Q: The target is dephospho-CoA kinase: MLLIGITGLAGSGKSTVAEYLRRRFGFEHLTLSDILIEEAIRRGLLNDRFNKNSEEVKLILSKLGNELRRKSGKNEIVALKMVEKIKKLNLERVCVDGFRSPEEVKVFKETFDNFFLILVDASKEIRFKRRKKLDPNLDLKELEEREKLDLENKGLKKVLDMADFKLDNNGSLEELYSQIEKLMNKLLEKT

The starting minibinder is: MTASELAVRAETSATFLRYFEESGDTSPENRTEYRLLQALYRRILRAMREAAAESRRTGIPLP

Predicted starting complex, target first:
Amino acid sequence: MLLIGITGLAGSGKSTVAEYLRRRFGFEHLTLSDILIEEAIRRGLLNDRFNKNSEEVKLILSKLGNELRRKSGKNEIVALKMVEKIKKLNLERVCVDGFRSPEEVKVFKETFDNFFLILVDASKEIRFKRRKKLDPNLDLKELEEREKLDLENKGLKKVLDMADFKLDNNGSLEELYSQIEKLMNKLLEKT
Amino acid sequence: MTASELAVRAETSATFLRYFEESGDTSPENRTEYRLLQALYRRILRAMREAAAESRRTGIPLP
């Protein structure tokens, strides 16, 4: 099995990379928050018609995540549950995003011999331009401040620093896809 | 947003409000989250009432 973690700052193009891996290389795409969605459905807090982007769903997932971490005493509990899910699926190629802490990355690196973490990177200017195009009312100064806090006060900077490879998404889609092709040629040769 | 989408969001919010109430968690963080969810629920219910009023005024059925 080839297992790829995808990380990067908002607007870097993580979803573009995941979609290309899925379409071009047959990867199954999983997100760590899927564990929380499954838990919420099991508890009857969500039905199968929800929109995961709605604010009430985000509140549910945040509360459940905090409860699981508190009750288990493990910051990596969601990653541990995802590892068990992946083992049961018996898939050849899996990519995972939504890593929130270095402990979660460590779980994957320690469990799977063929796990690689990929940083999808773009300059602040490019990322903010992409974000502004999607939400023209976005306050870029506020966005910059929130991002700085996420990097400094949450484990996100440590997650980014644990990447094994980097993809540069400051240019065209064709340039990004070419880098993915070269990286996959390397990783598929090693396995 | 459609009336069907608002109904799902209202159901989800109402279910989660009951979950908060039954949890017994009195922490300041939980109380803050509960108040935020109550405010969100009231906004969703207002949007549903406004959609229903618009449907009656125009004669166009709710989507």
């Amino acid at each position: 099995m080839l297992l790829i973690g995808i990380t990067g700052l908002a607007g870097s193009g993580k979803s573009t990379v995941a979609e290309y891996l899925r379409r071009r290389f047959g990867f199954e795409h999983l997100t760590l928050s899927d564990i929380l969605i499954e838990e919420a459905i099991r508890r009857g807090l969500l039905n199968d018609r929800f929109n995961k982007n709605s604010e009430e769903v985000k509140l549910i997932l945040s509360k459940l995540g905090n409860e699981l971490r508190r009750k288990s005493g493990k910051n990596e509990i969601v990653a541990l549950k995802m590892v068990e899910k992946i083992k049961k699926l018996n898939l050849e190629r899996v990519c995972v995003d939504g890593f929130r802490s270095p402990e979660e990355v460590k779980v994957f690196k320690e469990t799977f011999d063929n796990f690689f973490l990929i940083l999808v990177d773009a300059s602040k200017e490019i990322r903010f331009k992409r974000r502004k195009k999607l939400d023209p009312n976005l306050d870029l100064k506020e966005l910059e401040e929130r991002e700085k806090l996420d990097l400094e006060n949450k484990g996100l900077k440590k997650v980014l620093d644990m990447a094994d490879f980097k993809l540069d998404n400051n240019g065209s889609l064709e340039e990004l896809y070419s880098q993915i092709e070269k990286l996959m040629n390397k990783l598929l040769e090693k396995t | 947003m459609t009336a069907s989408e608002l109904a799902v969001r209202a159901e989800t919010s109402a279910t989660f409000l009951r979950y908060f109430e039954e949890s017994g968690d009195t922490s300041p963080e939980n109380r803050t989250e509960y108040r935020l969810l109550q405010a969100l629920y009231r906004r969703i219910l207002r949007a549903m009432r406004e959609a229903a009023a618009e449907s009656r005024r125009t004669g166009i059925p709710l989507p």

A: All structures and binding outcomes here are computed predictions, not measurements.

Q: The first candidate carries S13K, F16N and D25E. On the binder's first helix, Ser13 grazes target Glu56 and Phe16 rests against target Leu59, Ile60 and Lys63. Binder loop residue Asp25 pairs with that lysine. What happens to predicted binding?

A: It is greatly impaired. No reliable pose emerges. Polar asparagine may suit that largely greasy patch poorly, but the edits cannot be separated.

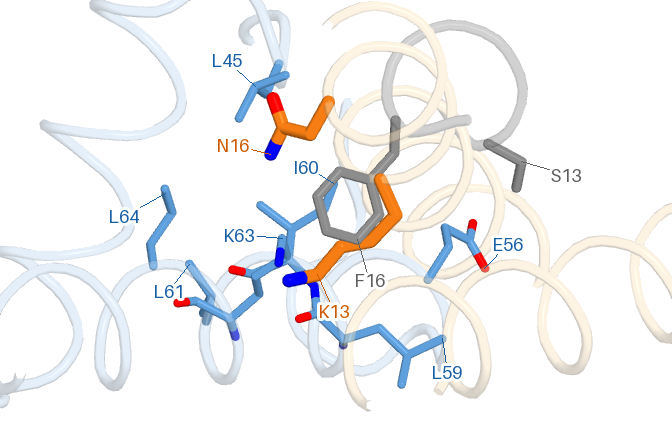
F16N and S13K near target Glu56, Leu59, Ile60 and Lys63, with old side chains gray, new ones orange and target residues blue. Throughout, dashed lines are the polar contacts of just the one model drawn; the text goes by what most predictions agree on, which may be fewer bonds.

Q: Next are R9A and Y19L, in the first helix. Binder Arg9 touches target Ser54 and salt-bridges Glu56. Binder Tyr19 hydrogen-bonds to target Arg43 and Glu67 and touches Leu45 and Lys63. Is this a stronger predicted partner than the template, the best design so far?

A: No, a much weaker one, with no dependable placement. Neither new side chain can make those polar bonds, so either edit could be responsible.

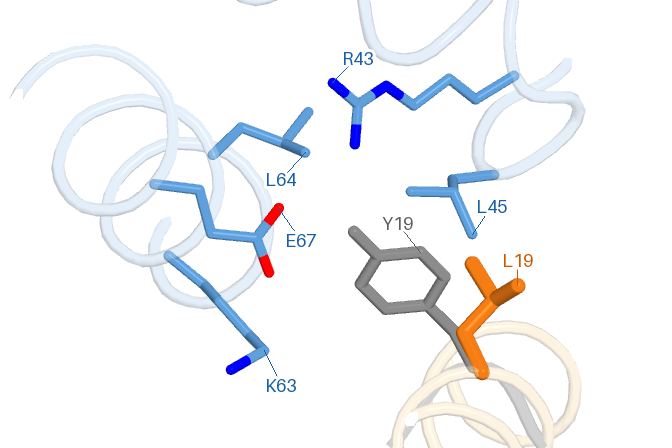
Y19L beside target Arg43, Leu45, Lys63 and Glu67.

Q: Where do E5Q, F16G and E33L leave the design? Binder Glu5 has no steady contact, Phe16 covers target Leu59, Ile60 and Lys63, and binder Glu33, in the second helix, brushes Lys63.

A: Far behind the template in predicted binding. The binder finds no settled pose. Losing the ring or an acid near the lysine might matter, but no edit is isolated.

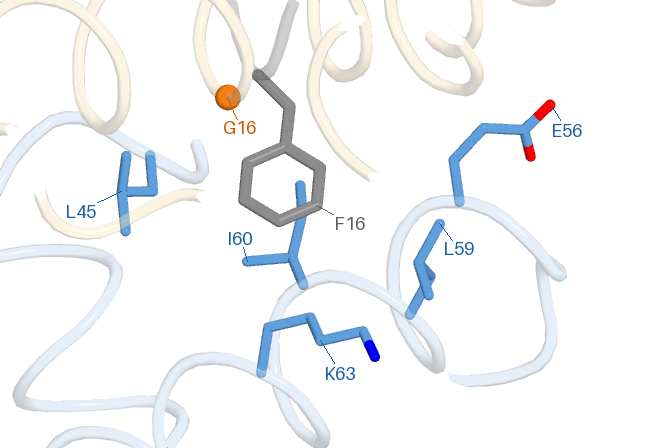
F16G beside target Leu59, Ile60 and Lys63.

Q: R9M replaces the binder arginine paired with target Glu56, and E33R the glutamate skimming target Lys63. The pair would impair predicted recognition. True?

A: True, severely. The docking becomes uncertain. Methionine cannot form the salt bridge, and the new arginine may be repelled by the lysine.

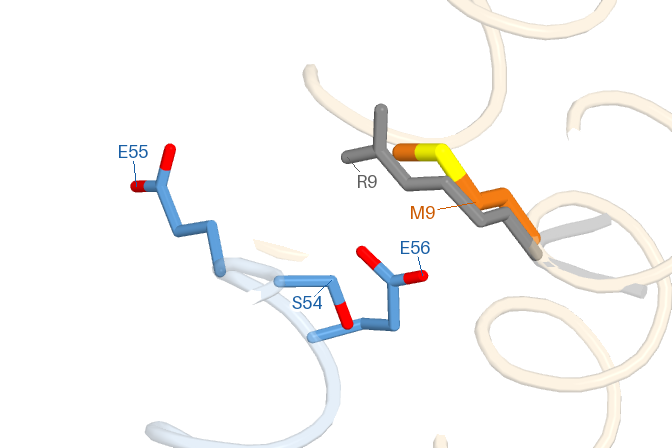
R9M near target Ser54, Glu55 and Glu56.

Q: Binder Ser4, early in the first helix, hydrogen-bonds to target Arg49, while binder Glu54 has no lasting contact. Briefly, S4A with E54R?

A: Predicted binding is about the same, so the template stays. Neither new residue engages the target, suggesting that the serine's bond is dispensable.

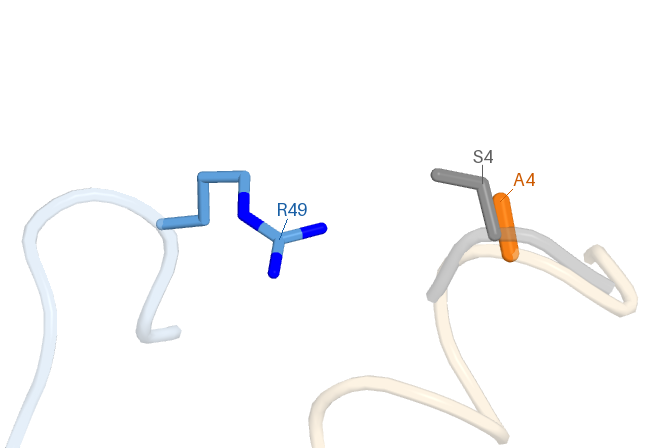
S4A beside target Arg49.

Q: Do V8N and F16I give the target a stronger partner? Binder Val8 leans on target Arg49, in a loop, and Phe16 on target Leu59, Ile60 and Lys63.

A: Yes, by prediction, and this becomes the template. Binder Asn8 still touches Arg49 and hydrogen-bonds to its backbone and to target Asn47. Binder Ile16 meets target Glu56 and Ile60, and binder Ser23 gains a bond to Lys63. An amide plausibly suits the polar loop, though the smaller residue at 16 may also help.

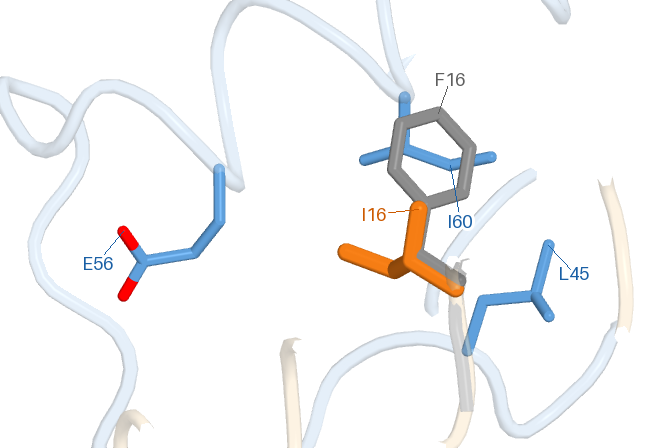
F16I near target Leu45, Glu56 and Ile60.

Q: Where does a candidate with Y19Q, R35H and L36R stand? Binder Tyr19 bonds to target Arg43 and Glu67 amid Leu45, Ile60, Lys63 and Leu64. In the binder's second helix, Arg35 has no steady partner and Leu36 touches target Leu59 and Glu142.

A: Far behind in the predictions, without a trustworthy pose. Glutamine lacks the ring's broad packing surface, and a charge beside Leu59 could add to the cost.

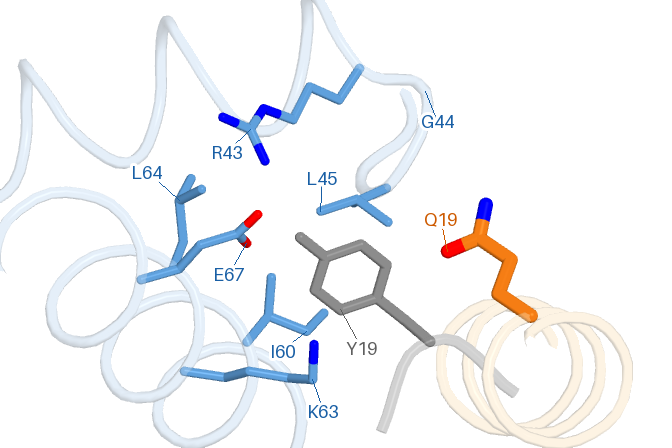
Y19Q near target Arg43, Leu45, Leu64 and Glu67.

Q: Binder Ile16 contacts target Glu56 and Ile60, binder Leu40 in the second helix contacts target Glu55 and Glu56, and binder Ala51 makes no steady contact. I16G, L40Y and A51L would impair recognition. True?

A: Not true: predicted recognition improves, and all three carry forward. Binder Tyr40 keeps both glutamate contacts and reaches target Asp135, Asn137 and Leu138, hydrogen-bonding to Asp135. Binder Gly16 hardly meets Ile60, Leu51 stays clear, and Tyr19 loses its bond to target Arg43. The tyrosine's reach to another loop is the likeliest gain.

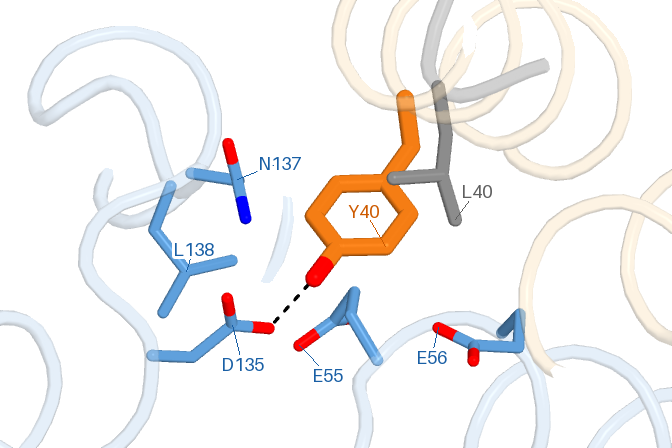
L40Y among target Glu55, Glu56, Asp135, Asn137 and Leu138.

Q: Now G16Q, Y19W and E33P. Binder Gly16 grazes target Ile60, and binder Tyr19 bonds to target Glu67 beside Leu45, Lys63 and Leu64. Binder Glu33 now touches target Leu59 and Leu149, bonds to Ser62 and salt-bridges Arg146 and Lys154. The effect on binding?

A: A large predicted loss. Binder Gln16 adds contacts and Trp19 keeps the Glu67 bond, but Pro33 retains only Leu59. The pose shifts and binder Asn8 loses its hydrogen bonds. Proline removes the charge and may distort the helix, while the added bulk may displace the binder.

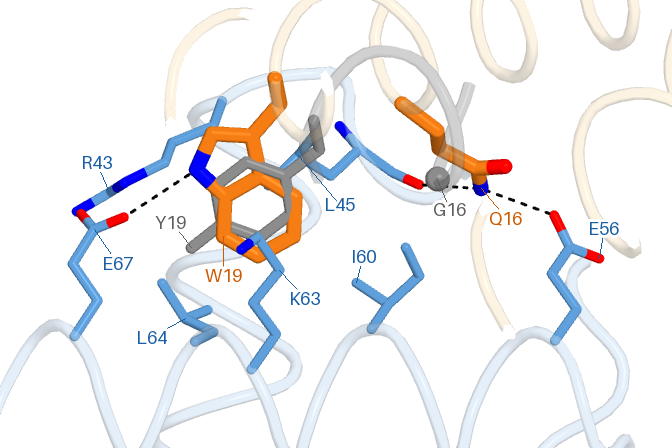
Y19W and G16Q near target Leu45, Glu56, Ile60 and Glu67.

Q: Do R9A, T32R and Y40L make a stronger partner? Binder Arg9 bridges target Glu56 and Asp135, binder Thr32 touches target Glu145 and Leu149, and binder Tyr40 spans target Glu55 to the Asp135 loop.

A: No, a far weaker one is predicted, with no convincing pose. Both bonds to Asp135 are removed together, which may explain it.

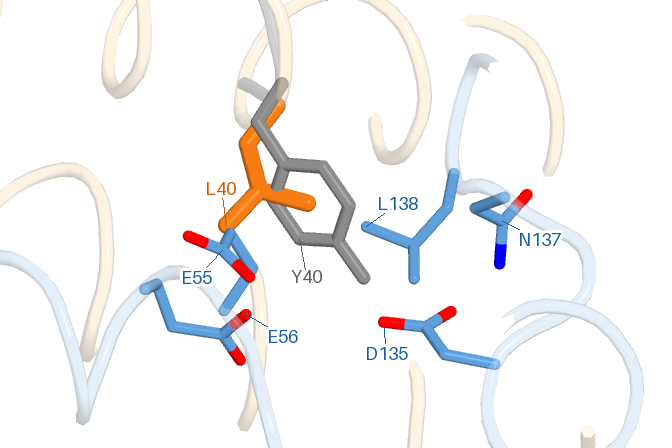
Y40L near target Glu56, Asp135 and Leu138.

Q: Binder Asn30, in the second helix, hydrogen-bonds to target Lys63, while binder Glu21 and Ala53 lack steady contacts. Where does E21R with N30D and A53R stand?

A: Ahead in predicted binding, making it the new template. Binder Asp30 salt-bridges target Lys63 and Arg70 and hydrogen-bonds to Asn66. Neither new arginine engages the target, so an acid facing this basic patch is the probable reason.

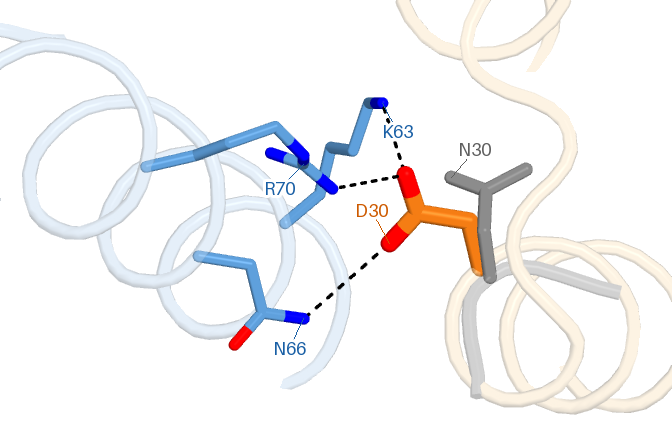
N30D beside target Lys63, Asn66 and Arg70.

Q: Binder Glu11 brushes target Asn47, and binder Tyr40 holds the target's Asp135 loop along with Glu55 and Glu56. E11Q with Y40L would impair recognition. True?

A: True, predicted recognition falls. Binder Gln11 remains marginal, while Leu40 keeps only the two glutamates and binder Ile44 leaves target Asn137. This supports a role for the tyrosine's length and hydroxyl.

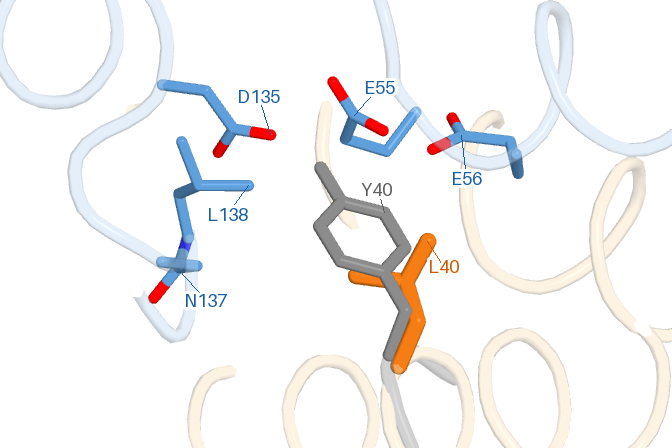
Y40L beside target Glu55, Glu56, Asp135 and Asn137.

Q: What do Y19I and R43N do to binding? Binder Tyr19 touches target Leu45, Lys63 and Leu64 and bonds to Glu67. Binder Arg43 bonds to the backbone of target Asn137 and salt-bridges Glu142.

A: They are predicted to impair it. Binder Ile19 reaches only Leu45. Binder Asn43 keeps both partners, but a hydrogen bond replaces the salt bridge. Lost reach and lost charge probably both contribute.

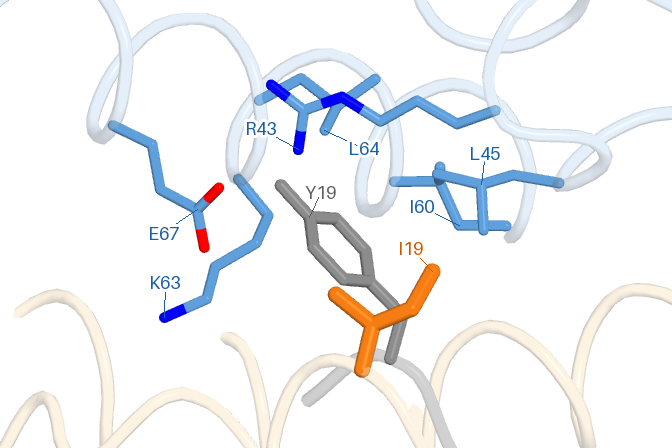
Y19I near target Leu45, Lys63, Leu64 and Glu67.

Q: Do M1F, G16F and A39F give a stronger partner? Each old binder residue only skims the target: Met1 at Asp135 and Asn137, Gly16 at Ile60, and Ala39 at Glu142.

A: No, a much weaker one, as modelled. Only binder Phe16 makes steady contacts, with target Leu45, Ile60 and Lys63. Binder Arg9 loses target Asp135, and binder Tyr19 slips off Lys63 while regaining target Arg43. The ring fitted the starting design but may disturb this arrangement.

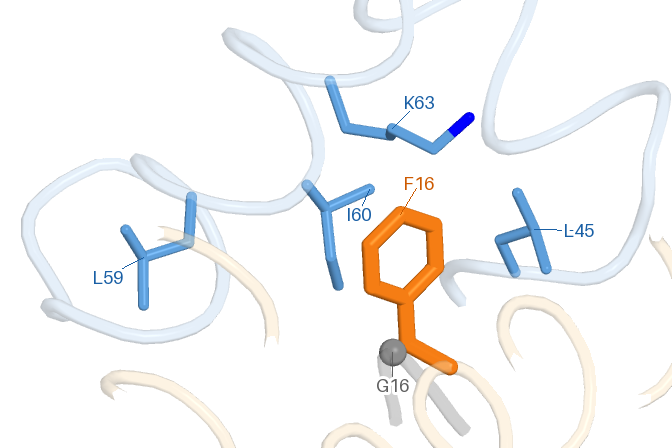
G16F among target Leu45, Leu59, Ile60 and Lys63.

Q: Where do F20I, E29R and L37F place the design? Binder Phe20 touches target Lys63, and binder Leu37 touches target Glu56 and Leu59. Binder Glu29 bonds to target Asn66, touches Leu149 and salt-bridges Lys154.

A: Far behind the template, by prediction. Binder Ile20 and Phe37 keep the old contacts, with Phe37 adding target Ile60. Binder Arg29, however, puts a positive charge near Lys154, and neighboring Asp30 also loses Asn66. Repulsion is the likeliest cause.

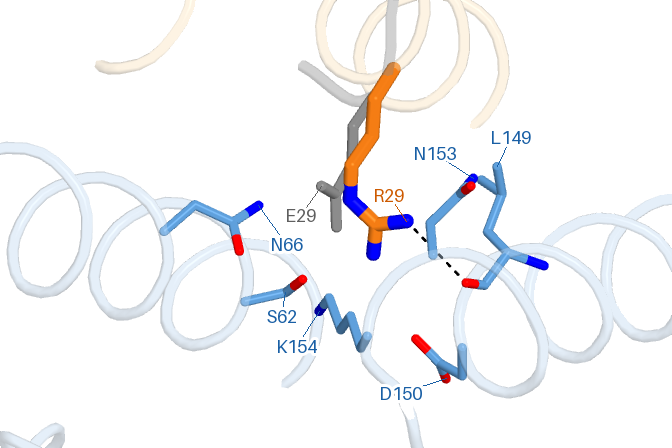
E29R near target Asn66, Leu149 and Lys154.

Q: Binder Asn8 bonds to target Asn47 and Arg49, binder Thr32 touches target Glu145, and binder Ala39 grazes target Glu142. N8S, T32Y and A39R would impair recognition. True?

A: True, in the predictions. Binder Tyr32 adds target Arg146 and binder Arg39 salt-bridges Glu142, but Ser8 scarcely reaches the loop and binder Arg35 loses its salt bridge to Glu145. The losses apparently outweigh the gains.

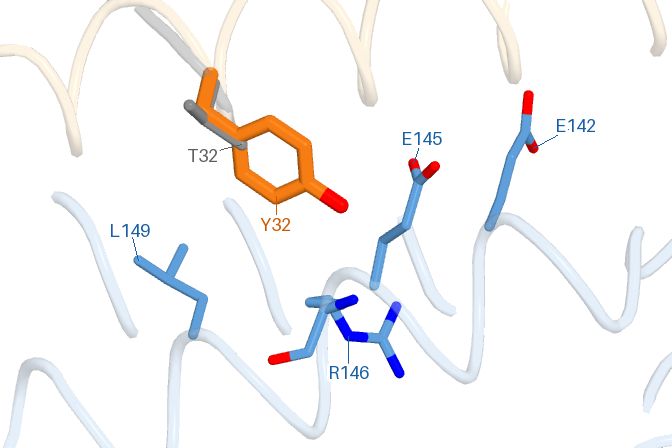
T32Y near target Glu142, Glu145 and Arg146.

Q: Which design is best overall?

A: The template carrying V8N, F16G, E21R, N30D, L40Y, A51L and A53R. It is predicted to bind far better than the start, with a confidently modelled interface: MTASELANRAETSATGLRYFRESGDTSPEDRTEYRLLQAYYRRILRAMRELARESRRTGIPLP

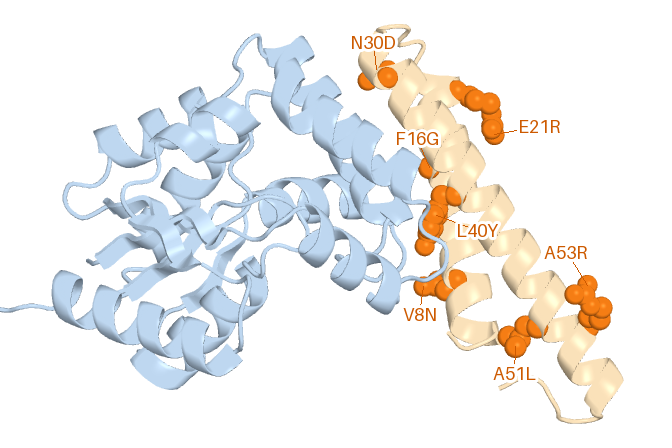
The whole final complex, target pale blue and binder pale orange, with side chains that differ from the start as orange spheres.

Q: What does this target want from a binder?

A: The predictions favor acids at binder positions 25, 29, 30 and 33, facing target Lys63, Arg70 and Lys154, and arginines at binder 9 and 43, facing target Glu56, Asp135 and Glu142. They favor tyrosine at binder 19, reaching target Leu64 and Glu67, and at 40, reaching the Asp135 loop. Asparagine suits binder 8, beside the target's Asn47 and Arg49, and the best design leaves 16 small.

They disfavor positive charge at 29 or 33, proline at 33, uncharged residues at 9, replacing either tyrosine, and bulk at 16 in the later arrangement. Because the edits came in groups, each preference remains an inference.